Nanobody mutations against a Blastococcus HNH endonuclease

Target, the HNH endonuclease (possibly one domain of it): MPADVRQLVIDRDGHACRRCGAPLPGGRGGSVHHRIPRGMGGTSWAGIHSPALLVLLCGDGTTGCHGHLEANRSAALRLGWLLSRHLFGIDPSDIPLRWDDRPARVYLHHDGTVTHDRPASGSGQ

Starting nanobody: QVQLVESGGGLVQAGGSLRLSCAASGSISNFELMGWYRQAPGKQRELVAAIIYEWNILYADSVKGRFTLSRDNAKNTVYLQMNSLKPEDTAVYYCNVTKDTPYWGQGTQVTVSS

Predicted starting complex, target first:
């Protein structure tokens, strides 16, 4: 992963785990998770290093939120933390990150920006 | 294997409506994607409308507000209501249901005359 893309994702995600909010100053104690498994993805998407495909999570592939998503792939797919390689012609920026315990939706864009789609009452997260 | 049968295509005047149906031979629960794609001559197949992971409905920008995707789980059927049709909607429309692998219908022709 290019270092400038990694730094963009760390800054975009506020030096914290996007899923649980755990502090990760400078990305320490975390990892940048790819939403689509390496070597795969929709044929119409930007390369594997698009910010829309990348998210900062605590832990690694076996620990923390990152490890949790890898161990619970079905739930991760349902909530958008993982994306299926079979979503032909679907832009990853159109599939939000979601949580089981709240209605929040977070959209990751190819330009490195983030938008939210909340119920009318909204939440702080 | 899952078999998909599309119906409801045809010839219609601009401004008209059509309703496409896609009946699946098996249960469509626990799908990753269920919806419709289209392909005009000389163009790549493109998304029209899809339900993804049973919670997110996506529409192509060109059809938003005119097309409505729905489903009937008891009949294992997904529908595409197409209103205010335009000549640029002319294409072969393909049903897709993706579970562990993508399944495609044979396609149904929609032709919108000016």
């Amino acid at each position: 992963m290019p270092a400038d893309v990694r730094q963009l994702v760390i800054d975009r995600d506020g030096h914290a785990c996007r899923r649980c909010g755990a502090p990760l100053p400078g990305g320490r104690g975390g990892s940048v998770h790819h939403r689509i498994p390496r070597g795969m993805g929709g044929t119409s998407w930007a390369g594997i290093h698009s910010p829309a495909l990348l998210v900062l999570l605590c832990g690694d592939g076996t620990t923390g939120c990152h490890g949790h998503l890898e161990a619970n792939r079905s739930a991760a797919l349902r909530l958008g933390w993982l994306l299926s390689r079979h979503l032909f012609g679907i832009d990853p920026s159109d599939i939000p990150l979601r949580w089981d315990d709240r209605p929040a939706r977070v959209y990751l864009h190819h330009d490195g920006t983030v938008t939210h789609d909340r119920p009318a009452s909204g939440s702080g997260q | 294997q899952v078999q998909l049968v599309e119906s409801g295509g045809g010839l219609v005047q601009a401004g008209g409506s059509l309703r496409l149906s896609c009946a699946a031979s098996g249960s469509i629960s626990n799908f990753e994607l269920m919806g419709w794609y289209r392909q005009a001559p000389g163009k790549q197949r493109e998304l029209v409308a899809a339900i993804i992971y049973e919670w997110n409905i996506l529409y192509a920008d060109s059809v938003k507000g005119r097309f409505t995707l729905s489903r009937d789980n008891a009949k294992n059927t997904v529908y595409l209501q197409m209103n205010s049709l335009k000549p640029e909607d002319t294409a072969v429309y393909y049903c897709n249901v993706t579970k562990d692998t993508p399944y495609w219908g044979q396609g149904t022709q929609v032709t919108v005359s000016s």

The site spanned a target loop carrying Ser84, His86, Leu87, Phe88 and Ile90, the helical Leu77 and Arg78, and the stretch around Pro96 and Arg98. All three nanobody CDRs touched it, as did framework residues Tyr37, Leu47 and Trp104.

Every structure and effect here was computed from a model of the interface, not measured. Each mutant was compared with the baseline, the best design up to that point. Numbering is sequential along each chain, without an antibody scheme. Mutated residues are the nanobody's, and the partners they touch are the target's.

1. The first mutant changed tryptophan 55 to aspartate in CDR2 and threonine 98 to valine in CDR3. Trp55 had rested on the target's Arg78, Pro96 and Arg98, and Thr98 on its His86. The pair was predicted to improve binding and became the baseline. Asp55 formed salt bridges with target Arg98 and Arg105, while Val98 stayed against His86. An acid plausibly suited this basic patch, though neither mutation was tested alone.

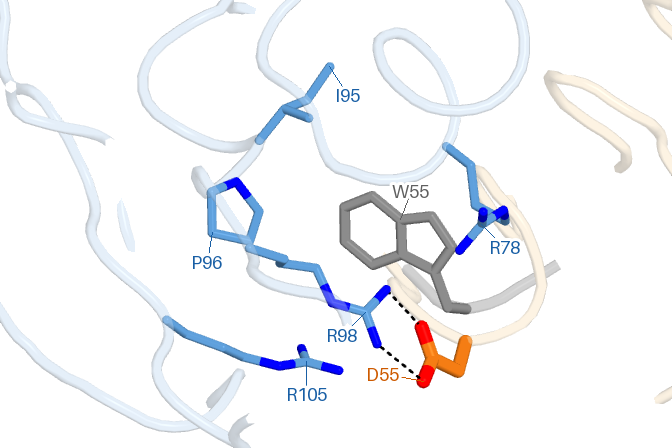
Tryptophan 55 to aspartate near target Arg78, Arg98 and Arg105, with the old side chain gray, the new one orange and target residues blue. Only one of the repeated predictions is pictured each time, with dashes for its possible hydrogen bonds; only those that persist from model to model count as bonds in the text.

2. Asparagine 56 to valine, in CDR2, came with valine 98 to tyrosine. Asn56 had only grazed the target around Pro96, Arg105 and Tyr107, and Val98 had packed against His86. The prediction was impaired binding. Val56 reached Pro96 and Tyr98 kept His86, but the nanobody's Leu47 left Ile90 and its Pro102 left His86. The larger ring may have crowded the interface.

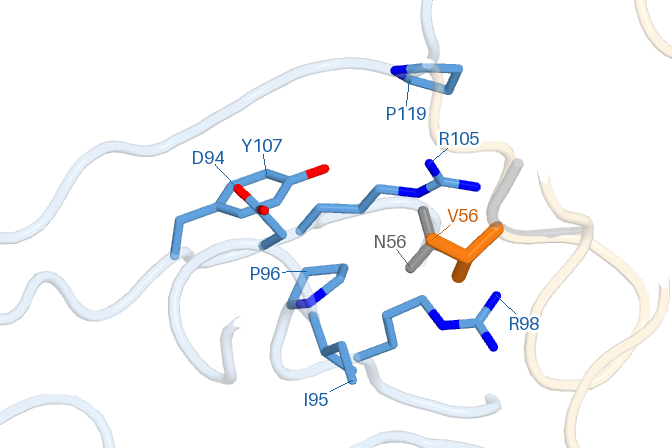
Asparagine 56 to valine near target Pro96, Arg105 and Tyr107.

3. Leucine 33 to phenylalanine altered a CDR1 contact with target Leu87, and asparagine 56 to tyrosine enlarged the residue skirting Pro96. Binding was predicted to be severely impaired. Phe33 added Ile90, while Tyr56 packed against Pro96 and Arg105 and hydrogen-bonded to Tyr107 and the Asp94 backbone. However, the nanobody's Ile52 lost Ile90, and its Tyr53 lost Ser84 and Leu87. The new rings apparently made their contacts at their neighbors' expense.

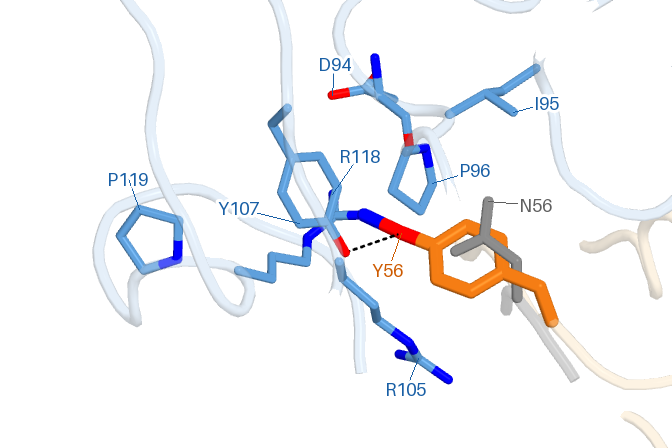
Asparagine 56 to tyrosine near target Asp94, Pro96, Arg105 and Tyr107.

4. Aspartate 55 to tyrosine replaced the partner of target Arg98 and Arg105, and threonine 101 to serine trimmed a CDR3 residue at the fringe of His86. Predicted binding was essentially unchanged, so the baseline stood. Tyr55 lay against Arg78 and Arg98, and Ser101 remained peripheral. Aromatic packing on arginines seemed able to replace the salt bridges.

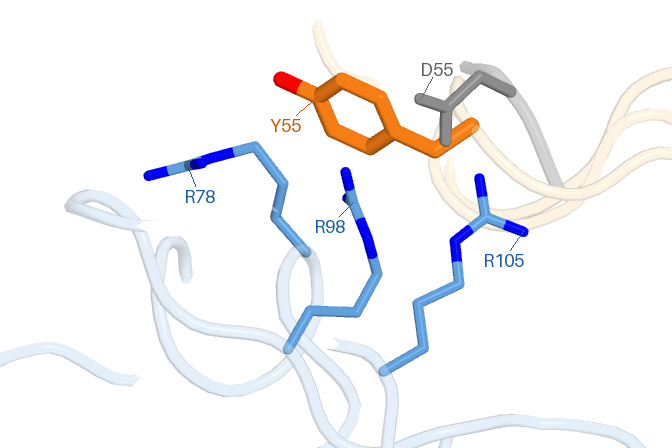
Aspartate 55 to tyrosine beside target Arg78, Arg98 and Arg105.

5. This mutant combined asparagine 56 to tryptophan, at the loose contact near target Pro96, with valine 98 to glutamine, against His86. Together they were predicted to impair binding. Trp56 covered Pro96 and Arg105, and Gln98 moved to Leu87. The nanobody's Asp55 lost its Arg105 salt bridge and its Pro102 lost His86, while Leu33 and Leu58 replaced Ile52 on target Ile90. Bulk at 56 may have disturbed CDR2, although the glutamine could also have contributed.

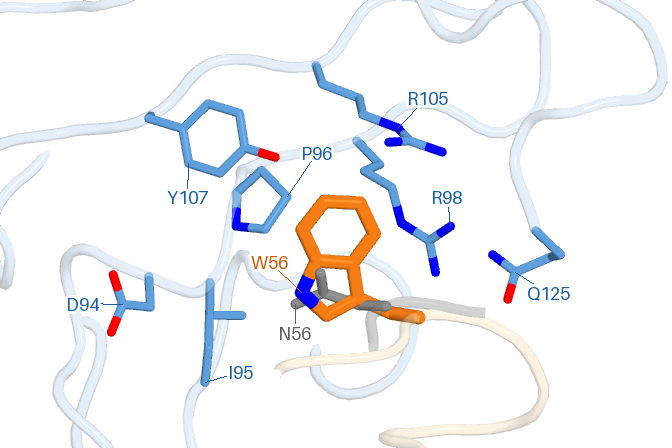
Asparagine 56 to tryptophan near target Pro96, Arg98 and Arg105.

6. Leucine 33 to lysine changed the contact with target Leu87, while tyrosine 59 to alanine shortened a CDR2 residue with no lasting partner. Impaired binding was predicted. The nanobody shifted, Lys33 lay on Leu87 and Ile90, and its Tyr53 lost Ser84 and Leu87. Despite new contacts elsewhere, a charge probably sat poorly on these hydrophobic residues.

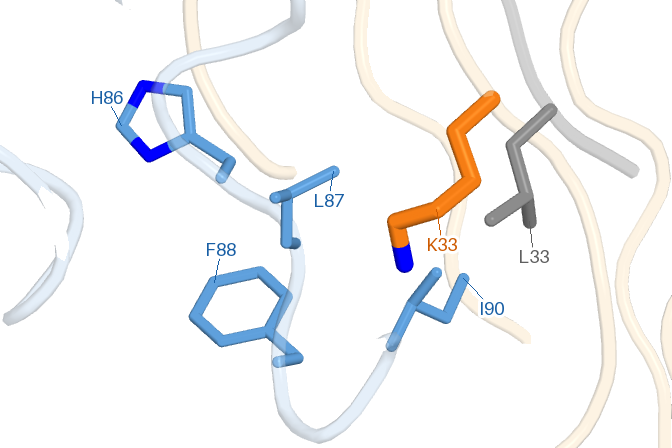
Leucine 33 to lysine near target Leu87, Phe88 and Ile90.

7. Tyrosine 53 to lysine was paired with aspartate 55 to proline. Tyr53, in CDR2, had packed against target Leu77, Arg78 and Leu87 and hydrogen-bonded to the Ser84 backbone, and Asp55 had held two salt bridges. The model predicted greatly impaired binding. Lys53 retained only Arg78, and Pro55 merely touched Arg105. Adding a positive charge while removing a negative one likely worked against this arginine-rich surface.

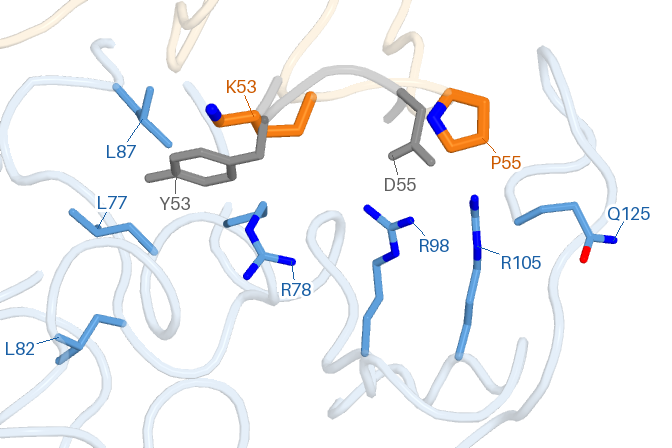
Tyrosine 53 to lysine and aspartate 55 to proline near target Leu77, Arg78, Arg98 and Arg105.

8. Tyrosine 53 to lysine again replaced the ring spanning target Leu77, Arg78, Ser84 and Leu87, now with tyrosine 59 to serine at a position without steady contacts. This was predicted to impair binding. Lys53 touched Leu77 and Ile95 and hydrogen-bonded to the Leu77 backbone, while Ser59 found no partner. Lysine seemed a poor fit, and the milder loss suggested that Pro55 had added to the previous one.

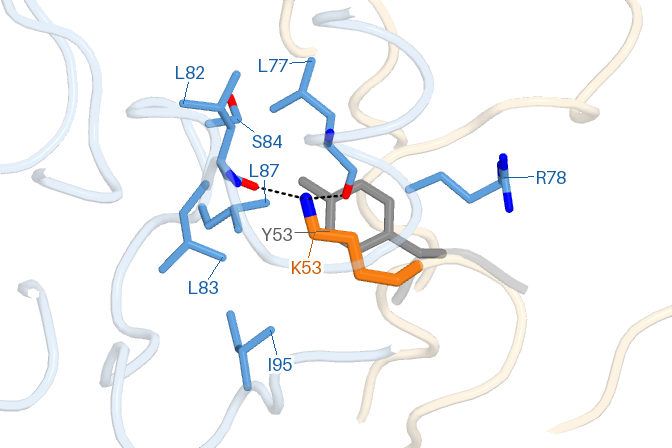
Tyrosine 53 to lysine near target Leu77, Arg78 and Ile95.

9. Valine 98 to glutamate and proline 102 to histidine changed two CDR3 residues that packed against target His86. Predicted binding was sharply impaired. His102 kept that contact, but Glu98 hardly reached His86 or Phe88, and gains elsewhere did not compensate. An unpaired acid near a hydrophobic surface may have been costly, as may the loss of proline's rigidity.

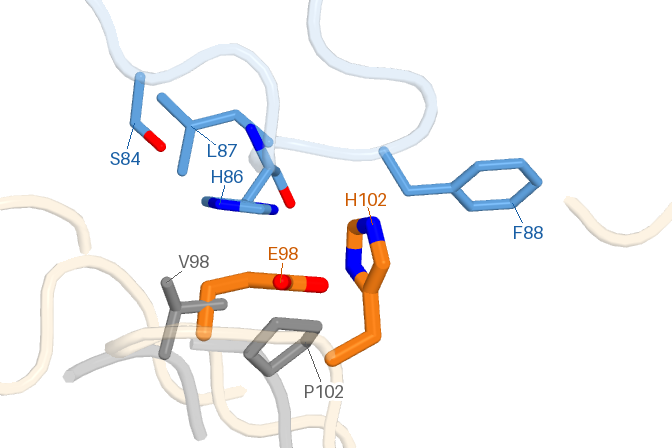
Valine 98 to glutamate and proline 102 to histidine near target His86, Leu87 and Phe88.

10. Aspartate 55 to tryptophan removed the partner of target Arg98 and Arg105, and asparagine 56 to aspartate charged its loosely engaged neighbor. No appreciable change in binding was predicted. Asp56 took over both salt bridges, while Trp55 packed against Arg98 and hydrogen-bonded to the Arg78 backbone. The arginines apparently accepted an acid from either position.

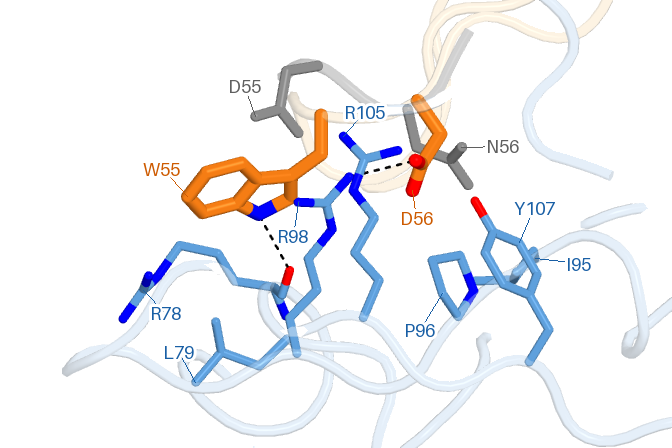
Aspartate 55 to tryptophan and asparagine 56 to aspartate near target Arg78, Arg98 and Arg105.

11. Glutamate 32 to glutamine, in CDR1, accompanied tyrosine 53 to leucine. Glu32 had hydrogen-bonded to target Ser84, and Tyr53 had contacted Leu77, Arg78, Ser84 and Leu87. The mutant was predicted to improve binding and became the baseline. The nanobody repositioned, with Gln32 hydrogen-bonding to the backbones of Leu77, Leu82 and Ser84 and packing against Leu83 and Leu87. Leu53 settled among Gly80, Ile95, Pro96 and Arg98, its backbone hydrogen-bonded to Arg98. Glutamine can donate hydrogen bonds to backbone carbonyls, which glutamate cannot, and the smaller leucine may have made room for it. Their contributions were not separated.

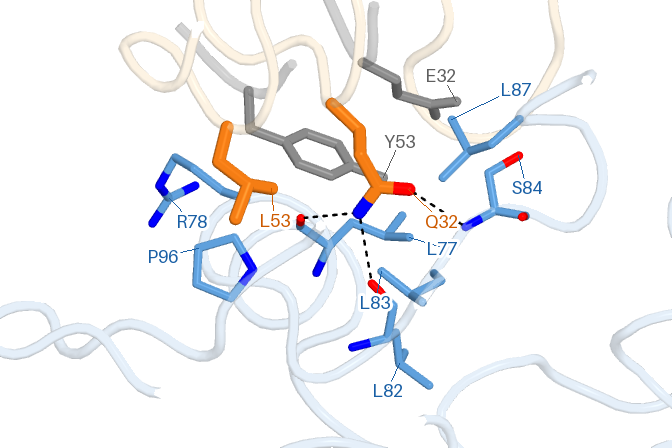
Glutamate 32 to glutamine and tyrosine 53 to leucine near target Leu77, Leu82, Ser84 and Pro96.

12. Next came isoleucine 52 to phenylalanine in CDR2 and aspartate 100 to histidine in CDR3. In the new pose, Ile52 had touched target Ile95, while Asp100 had salt-bridged to Arg73, packed against Leu77 and bonded through its backbone to Ser84. The pair was predicted to impair binding. Phe52 kept Ile95, but His100 kept only the backbone bond. Losing the Arg73 salt bridge was a likely cause.

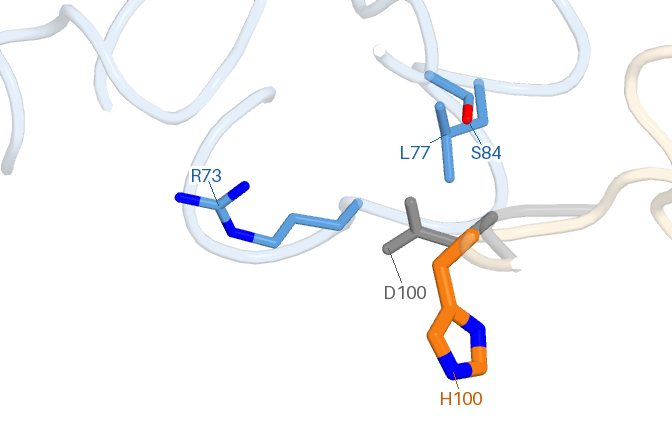
Aspartate 100 to histidine near target Arg73, Leu77 and Ser84.

13. Asparagine 56 to isoleucine was combined with proline 102 to alanine. Asn56 had by now packed against target Pro96 and hydrogen-bonded to Arg105 and Tyr107, and Pro102 had rested on His86. Improved binding was predicted, and both mutations entered the baseline. Ile56 gave up the hydrogen bonds and packed against Pro96 and Arg105, while Ala102 scarcely met His86. A medium-sized hydrophobe may have suited this surface. The earlier Val56 mutant did not rule that out, since it also carried Tyr98 and preceded the pose change.

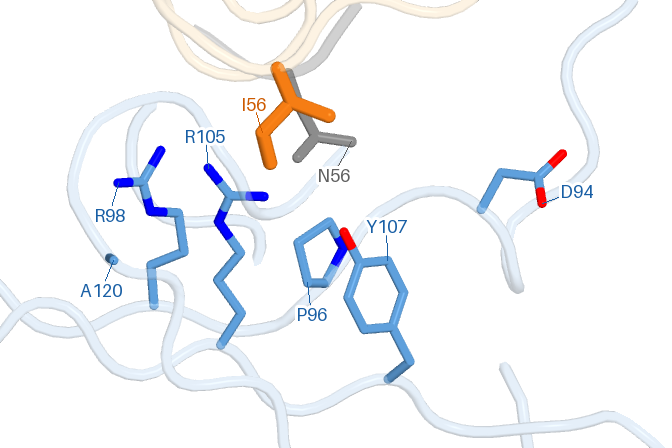
Asparagine 56 to isoleucine near target Pro96, Arg105 and Tyr107.

14. Lysine 99 to asparagine changed a CDR3 residue that only brushed target Leu77 and Ser84, and aspartate 100 to glutamate lengthened the partner of Arg73. Predicted binding held level, and neither was kept. Glu100 preserved the salt bridge and Leu77 contact, while Asn99 took over the backbone bond to Ser84. Charge seemed to matter more than length at 100.

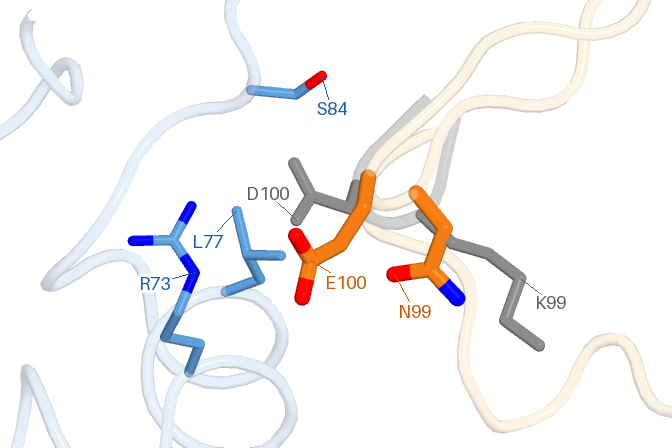
Lysine 99 to asparagine and aspartate 100 to glutamate near target Arg73, Leu77 and Ser84.

15. Lysine 99 to asparagine, at the edge of target Leu77 and Ser84, returned with threonine 101 to glutamate, at the edge of His86. The predicted effect on binding was negligible. Asn99 gained the Ser84 backbone bond as the nanobody's Asp100 lost it, and Glu101 stayed peripheral, suggesting an even exchange.

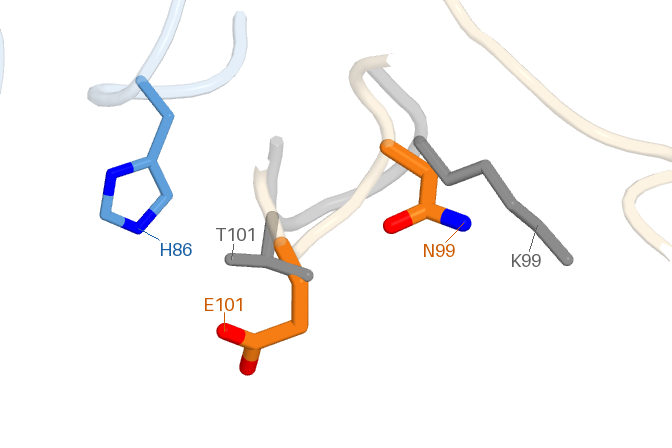
Lysine 99 to asparagine and threonine 101 to glutamate near target His86.

16. Leucine 53 to threonine and valine 98 to threonine added hydroxyls where Leu53 had met target Gly80, Ile95, Pro96 and Arg98, and Val98 had met Leu87. Binding was predicted to stay about the same. Thr53 lost packing but added a hydrogen bond to Arg98, Thr98 kept Leu87, and the nanobody's Glu54 gained a salt bridge with Arg78. Polar contacts probably offset the lost packing.

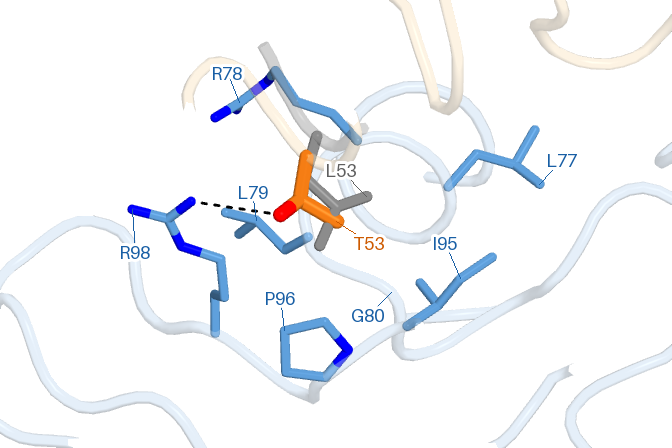
Leucine 53 to threonine near target Gly80, Ile95, Pro96 and Arg98.

17. Aspartate 100 to glutamate, at the contact with target Arg73, Leu77 and Ser84, was joined by threonine 101 to glutamate, near His86. The prediction showed no real change in binding, and the baseline stayed. Glu100 kept all three partners. Glu101 hydrogen-bonded to His86, but this peripheral bond apparently added little.

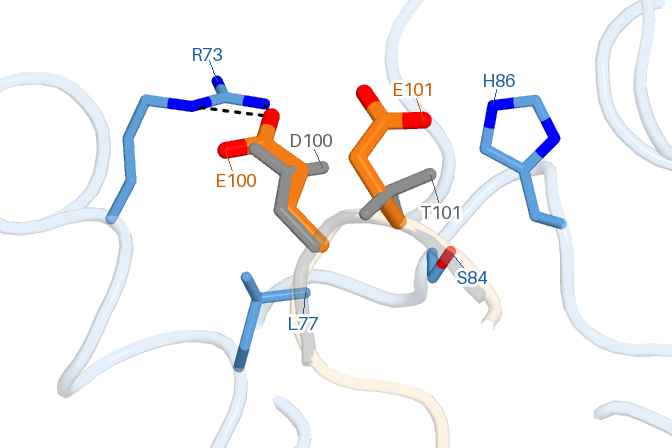
Aspartate 100 to glutamate and threonine 101 to glutamate near target Arg73, Ser84 and His86.

The best design was mutant 13, carrying Gln32, Leu53, Asp55, Ile56, Val98 and Ala102. It had a confidently modelled interface and was predicted to bind far better than the starting nanobody.

Final nanobody: QVQLVESGGGLVQAGGSLRLSCAASGSISNFQLMGWYRQAPGKQRELVAAIILEDIILYADSVKGRFTLSRDNAKNTVYLQMNSLKPEDTAVYYCNVVKDTAYWGQGTQVTVSS

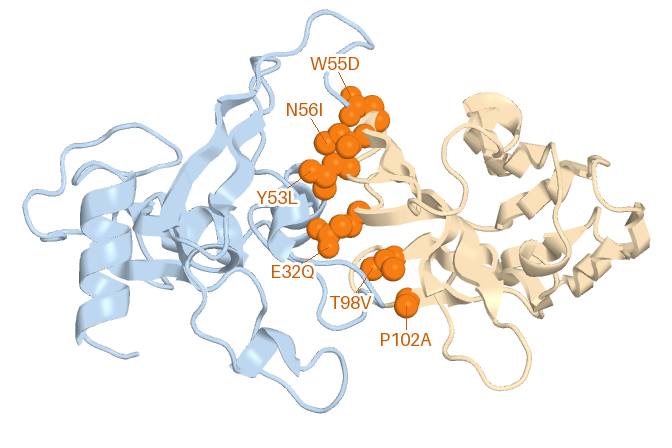
The final complex, with the target pale blue, the nanobody pale orange and side chains that differ from the start as orange spheres.

The predictions favored a binder that covered the target's hydrophobic Leu87, Phe88 and Ile90, here through Leu33, Val98 and framework residues Tyr37, Arg45, Leu47 and Trp104. They also favored glutamine at nanobody position 32 to engage the target backbone at Leu77, Leu82 and Ser84. In CDR2, the favored pattern was leucine or threonine at 53, aspartate or an aromatic at 55 facing target Arg98, and isoleucine at 56 over Pro96 and Arg105. CDR3 did best with valine or threonine at 98 and an acid at 100 for target Arg73, while 99 and 101 tolerated change.

Mutations came in pairs, so the warnings remain inferences. The predictions disfavored lysine at 33 or 53, large rings at 33 or 56, proline at 55, longer or bulkier residues at 98, and loss of the acid at 100. Extra contacts were no guarantee of better predicted binding, particularly when neighboring residues lost theirs.